A nanobody against nucleoside 2-deoxyribosyltransferase

The target is nucleoside 2-deoxyribosyltransferase from Verrucomicrobiota: MKYYIASKLENHAAHNRLRDSLTAIGHTITYDWTHHGAVYRHGLERIREVAKLETLGVLNADVVIVLWPGGRGTHTELGMALGAGKPVIFISDDERHHQATTETCAFYHHPLVTRGRTVAEVPALLDRLNTTDHESPRHGGDSN

The starting nanobody, numbered sequentially like the target, is: EVQLVESGGGLVQAGGSLRLSCVASGIIVSKYLMAWYRQPPGNERDWVATIAGDRTLYADSVKGRFTVSRDNAKNTLYLQMNSLEPEDTATYYCWDNPRNIWGQGTLVTVSS

Folding the sequences together gives this model.
Amino acid sequence: MKYYIASKLENHAAHNRLRDSLTAIGHTITYDWTHHGAVYRHGLERIREVAKLETLGVLNADVVIVLWPGGRGTHTELGMALGAGKPVIFISDDERHHQATTETCAFYHHPLVTRGRTVAEVPALLDRLNTTDHESPRHGGDSN
Amino acid sequence: EVQLVESGGGLVQAGGSLRLSCVASGIIVSKYLMAWYRQPPGNERDWVATIAGDRTLYADSVKGRFTVSRDNAKNTLYLQMNSLEPEDTATYYCWDNPRNIWGQGTLVTVSS
Repeated sequence: MKYYIASKLENHAAHNRLRDSLTAIGHTITYDWTHHGAVYRHGLERIREVAKLETLGVLNADVVIVLWPGGRGTHTELGMALGAGKPVIFISDDERHHQATTETCAFYHHPLVTRGRTVAEVPALLDRLNTTDHESPRHGGDSN
Repeated sequence: EVQLVESGGGLVQAGGSLRLSCVASGIIVSKYLMAWYRQPPGNERDWVATIAGDRTLYADSVKGRFTVSRDNAKNTLYLQMNSLEPEDTATYYCWDNPRNIWGQGTLVTVSS
């Protein structure tokens, strides 16, 4: 599958570990934002370029993987994925995100979202998405 | 070993056209987000165009003049540059985003 990982910039080590493991089993990242460097140090033109590239990364993915912790950009990318009708894998080890607590968000519980607790679960969760697509092969059709 | 090799640069008069090629080895260009960047003399590297799947994006300065494409059978990325202007003078680089690999570059000089 083609995938995009949405996470905080500071979580790049976890992003890279997941990327490397998924690449090893034949998945393809759509856009790796860890290759940017310090974008804001290069002015608004660079920031706009990055926005275009990350948006394309989300739109070209078969699945978006949200890797907690996340910030403003991560939640924006979650929203893009849901609005484009894309399946999402949401990974958080904070049980408050999985339960009806003040720390959760309605969008973590959207029907397109499959929730997990650890990065190690992602390969198995991807397999579940493939099985579901095979059993229910209807494309969305909402892009009219 | 993964390598990207650019070619097709040269000297051209303003209003002319060039086609740049980026031949990849060790990766499959159809699977990855690939991009063209350029570095004008004395300046930083600027984004030019991106291709990912069947989607393309262009910098505003080249939109309508440049076209990025690929030939999956030849494992090659192309940049067709039309209506060239002196401001397009730069070293052009091919980039594989997932592996953060750059080619060596090919120089394009547009004379007035």

All structures and effects on binding described here are computed predictions, not measurements.

The first mutant changes Ile28 to Ala in the nanobody's CDR1 and ranks level with the starting design. Neither side chain makes lasting contact with the target, which probably explains the indifference. The starting design remains the template, the best design so far, on which the next mutant is built.

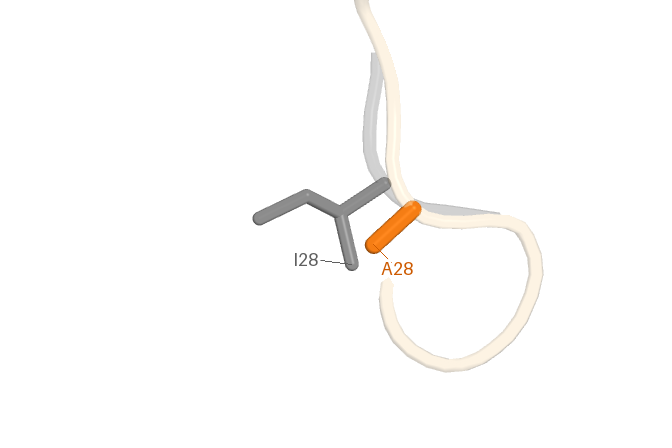
Ile28 to Ala, with no target residue near enough to draw; close-ups show the old side chain in gray, the new one in orange and target residues in blue. In every panel, a dashed line is a polar contact in that particular model; the text counts only contacts that most of the models share.

Mutating Gly53 to Asp in CDR2 is predicted to boost binding. Glycine only grazes the target's Asn60, whereas aspartate forms a salt bridge with Lys2 on a target strand. This new charge pair is the likely source of the gain, and the mutant becomes the template.

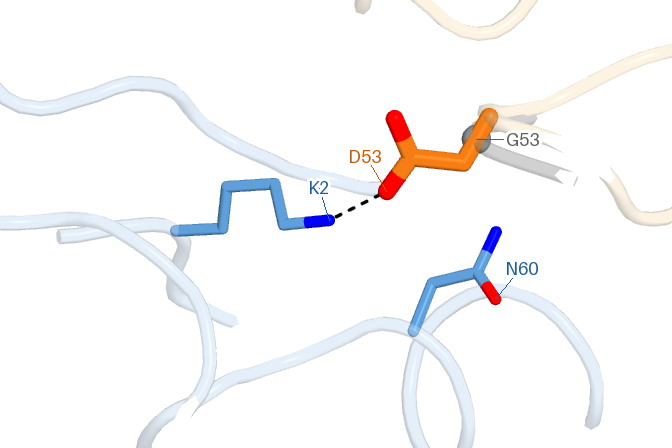
Gly53 to Asp, with the target's Lys2 and Asn60.

Leu57 to Phe, also in CDR2, ranks lower. The leucine rests against Lys52 and Leu56 on a target helix, but with phenylalanine the complex cannot be modelled reliably. A rigid ring may be too bulky here, and leucine stays.

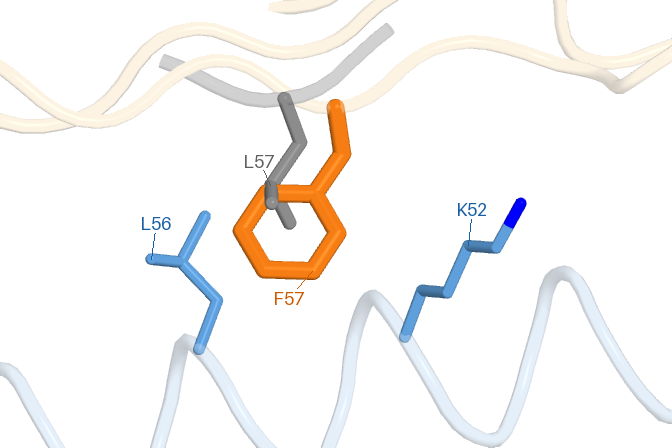
Leu57 to Phe, with the target's Lys52 and Leu56.

In CDR3, Asn100 to Ser is expected to reduce affinity. Both residues touch the target's His35, but the mutant loses the contact between the nanobody's Trp95 and the target's Tyr31. The shorter side chain may let the loop settle differently, and it is not adopted.

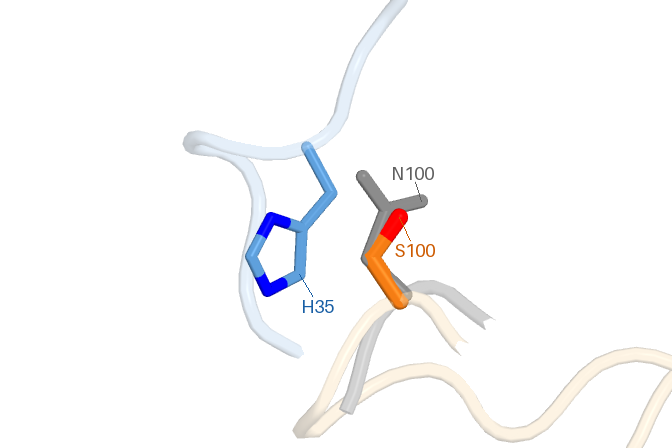
Asn100 to Ser, with the target's His35.

Changing Tyr32 to Phe in CDR1 leaves predicted binding essentially unchanged. Either ring lies against the target's Thr28, so the hydroxyl appears to add little in this template. Tyrosine is retained.

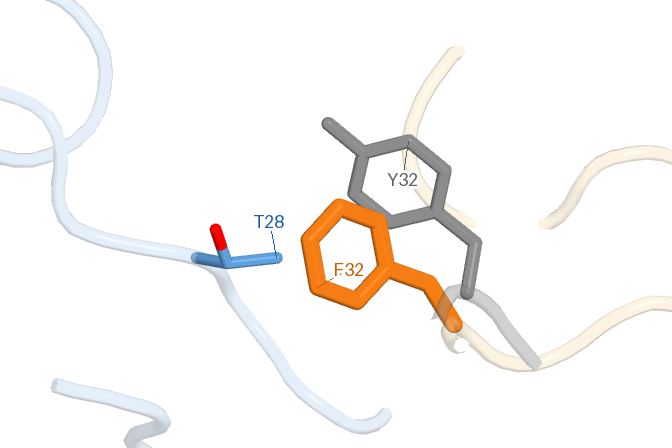
Tyr32 to Phe, with the target's Thr28.

Replacing Asp53 with Gln is predicted to diminish binding. The salt bridge gives way to glancing contacts with the target's Lys2 and Asn60. A neutral amide seems a poor substitute for a negative charge beside this lysine, so aspartate stays.

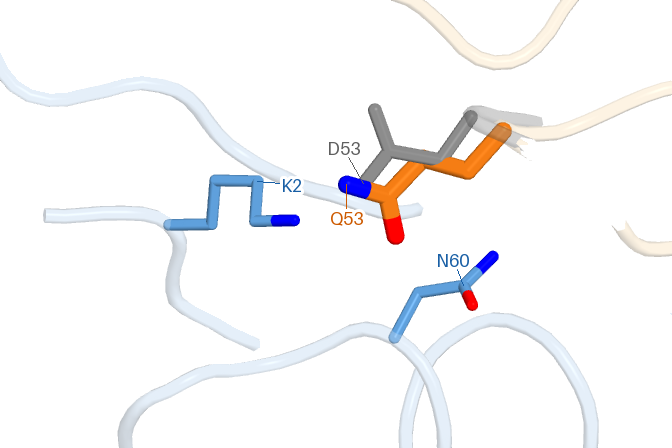
Asp53 to Gln, with the target's Lys2 and Asn60.

Asp53 to Phe ranks far lower, and no dependable binding arrangement emerges. Phenylalanine cannot form the salt bridge with the target's Lys2, and it brings a large nonpolar ring into polar surroundings, which may explain why it fares worse than glutamine. The template is unchanged.

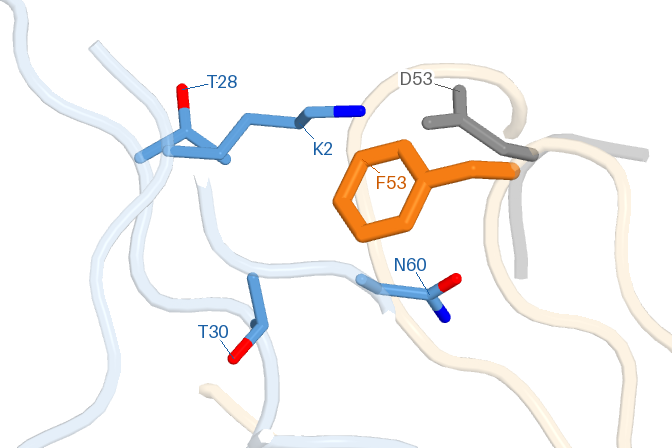
Asp53 to Phe, with the target's Lys2, Thr28, Thr30 and Asn60.

The mutant carrying Pro98 to Ile in CDR3 ranks lower. Proline touches the target's Ile29 and makes a backbone hydrogen bond to its His35. Isoleucine keeps the former contact but not the latter, and the nanobody's Trp95 parts from the target's Tyr31. The branched side chain may fit the loop poorly, and it is set aside.

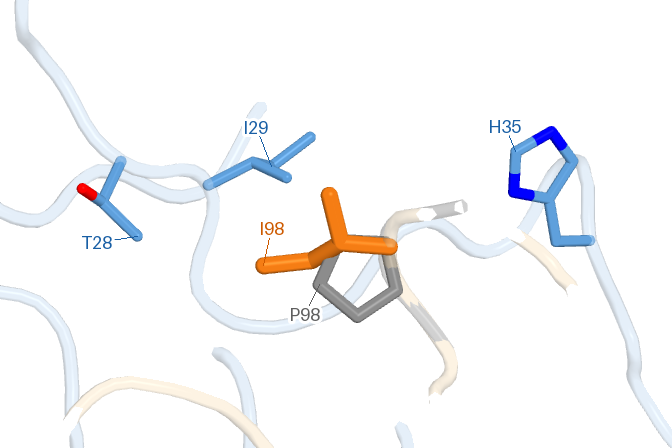
Pro98 to Ile, with the target's Thr28, Ile29 and His35.

Arg55 to Gln in CDR2 makes little difference to expected affinity. Arginine lies along the target's Leu56 and Leu59, hydrogen bonding to Asn60 and the Leu59 backbone, while glutamine keeps only the Leu56 contact. The contacts do not explain why this loss costs so little. Arginine remains in the template.

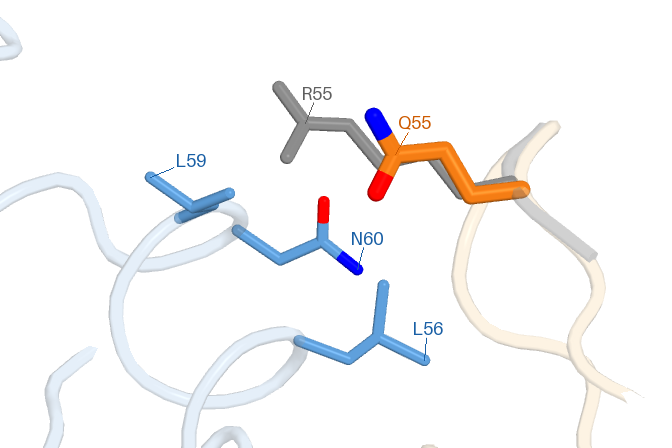
Arg55 to Gln, with the target's Leu56, Leu59 and Asn60.

With Asn97 to Phe in CDR3, affinity is expected to fall sharply. Asparagine nestles against the target's Tyr31 and Asp32 and hydrogen bonds to the Asp32 backbone, while its own backbone bonds to the target's His35. The mutant cannot be placed on the target with confidence. The site probably needs a compact polar group, and asparagine is kept.

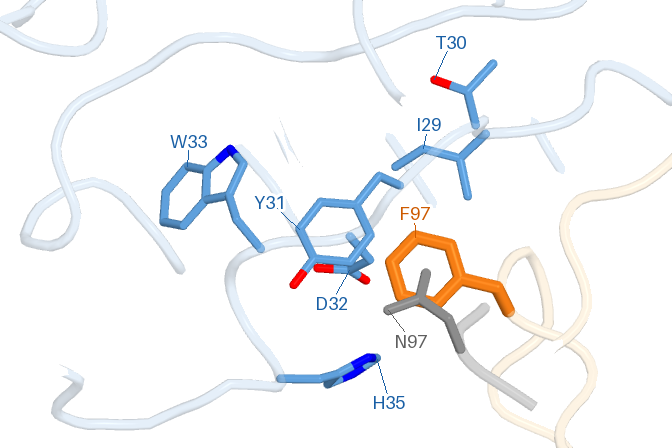
Asn97 to Phe, with the target's Ile29, Thr30, Tyr31, Asp32, Trp33 and His35.

Pro98 to Gly is predicted to boost binding greatly. Glycine only brushes the target's Ile29 and His35, but CDR1 gains contacts: the nanobody's Lys31 meets the target's Thr28, and its Tyr32 reaches Ile29. Removing bulk, or freeing the backbone, may let CDR1 move closer. Since glycine, like isoleucine, gives up the hydrogen bond to His35, that bond appears dispensable. This mutant becomes the template.

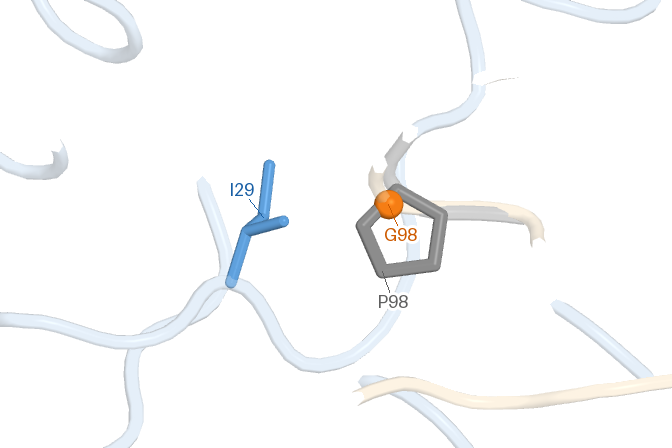
Pro98 to Gly, with the target's Ile29.

A large drop in predicted binding follows Lys31 to Glu in CDR1. Lysine leans on the target's Thr28, whereas glutamate hardly reaches it, and the nanobody's Tyr32 loses the target's Ile29. No salt bridge is broken, so the cause could be either the reversed charge or the shorter chain. Lysine stays.

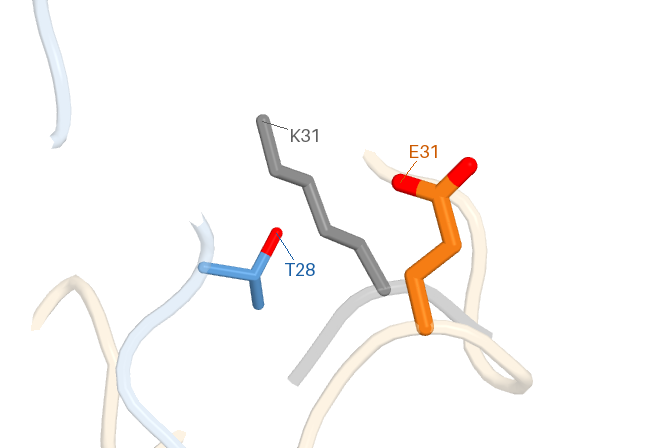
Lys31 to Glu, with the target's Thr28.

Next door, Ser30 to Asp ranks much lower. Neither residue holds a steady contact with the target, so the effect is presumably indirect, perhaps through the shape of CDR1. The nanobody's Lys31, Tyr32 and Trp47 lose the target's Thr28, Ile29 and Lys52, respectively, although its Ala52 gains a contact with the target's Leu56. The mutation is discarded.

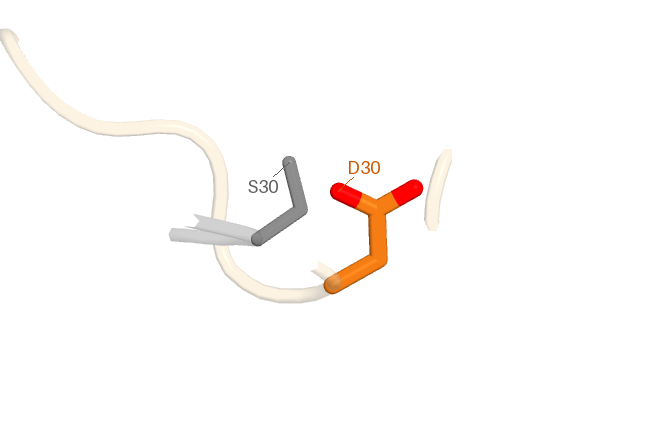
Ser30 to Asp, with no target residue near enough to draw.

Tyr32 to Phe, now made in the Gly98 template, is expected to reduce affinity. Both rings touch the target's Thr28 and Ile29, so the contacts offer no explanation. A mutation that is neutral in one template need not be neutral in another, and tyrosine is again retained.

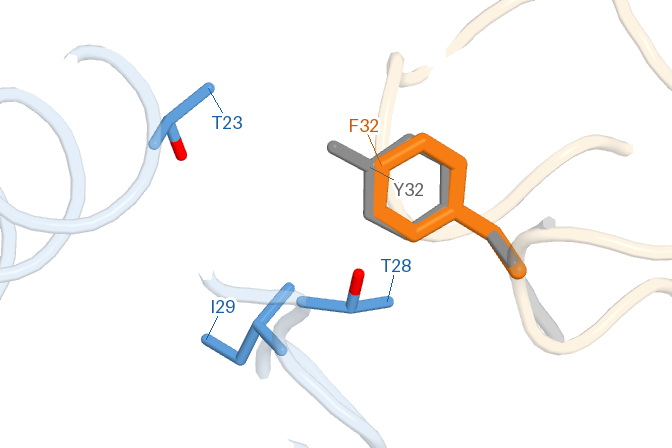
Tyr32 to Phe, with the target's Thr23, Thr28 and Ile29.

Exchanging Leu33 for Lys in CDR1 is predicted to diminish binding severely. Leucine sits against the ring of the target's Tyr31, and the lysine mutant yields no trustworthy model of the complex. Burying a charge in this hydrophobic contact is probably costly, so leucine stays.

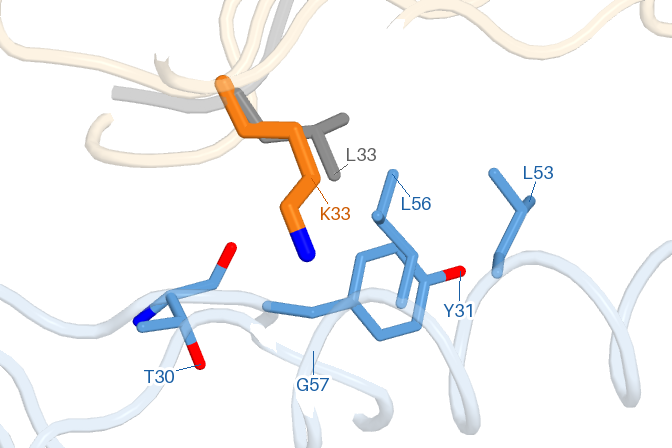
Leu33 to Lys, laid onto the template's pose, with the target's Thr30, Tyr31, Leu53, Leu56 and Gly57.

Leu57 to Ala in CDR2 is expected to enhance affinity. Alanine retains only a light touch on the target's Lys52 and Leu56, but the framework gains contacts: Tyr37 settles against the target's Glu49, Glu44 meets its Arg41, and Asp46 forms a salt bridge with that arginine. Together with the phenylalanine result, this suggests that less bulk here lets the nanobody seat better. The mutant becomes the template.

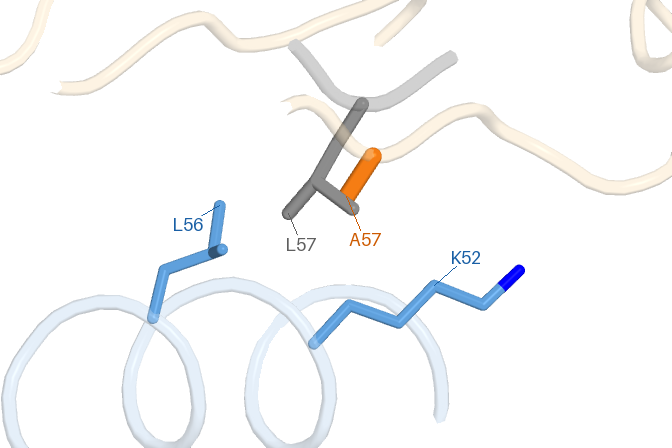
Leu57 to Ala, with the target's Lys52 and Leu56.

Introduced into the Ala57 template, Ser30 to Asp ranks lower. The residue itself still makes no lasting contact, yet the nanobody's Lys31 and Tyr32 again let go of the target's Thr28 and Ile29, and its Glu44 loses the target's Arg41. The repetition supports an indirect disturbance of CDR1, and serine is kept.

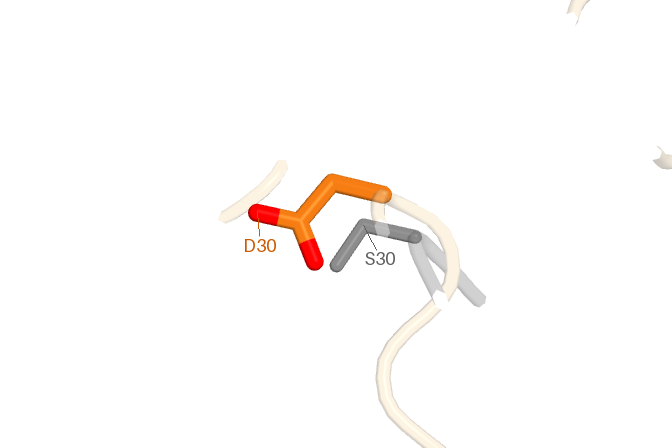
Ser30 to Asp, again with no target residue near enough to draw.

The best design overall combines Gly53 to Asp, Pro98 to Gly and Leu57 to Ala. It ranks far higher than the starting nanobody, and its interface is modelled with confidence.

Its sequence is: EVQLVESGGGLVQAGGSLRLSCVASGIIVSKYLMAWYRQPPGNERDWVATIADDRTAYADSVKGRFTVSRDNAKNTLYLQMNSLEPEDTATYYCWDNGRNIWGQGTLVTVSS

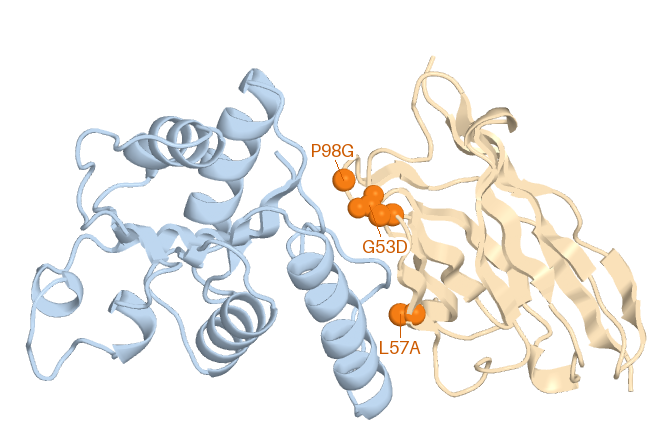
The final complex, with the target in pale blue, the nanobody in pale orange and the side chains that differ from the start as orange spheres.

Along the target's loop from Thr28 to His35, the predictions favor a binder with hydrophobic Leu33 against Tyr31, and compact, polar Asn97 bonding to the target's backbone. They also favor Asn100 beside the target's His35, and Lys31 and Tyr32 over its Thr28 and Ile29, apparently supported by Ser30. Opposite the target's Lys2, they favor the negative charge of Asp53.

On the target's helix from Glu49 to Asn60, the modelled interface rests on the binder's Tyr37, Trp47, Thr50 and Arg55, while its Asp46 and Asp60 pair with the target's Arg41 and Lys52. Of these binder residues, only Arg55 is tested by mutation, and it tolerates glutamine.

Small residues are preferred at binder positions 57 and 98, where giving up direct contact seems to allow a better fit elsewhere. The predictions argue against phenylalanine at 53, 57 or 97, isoleucine at 98, acidic residues at 30 or 31, and lysine at 33.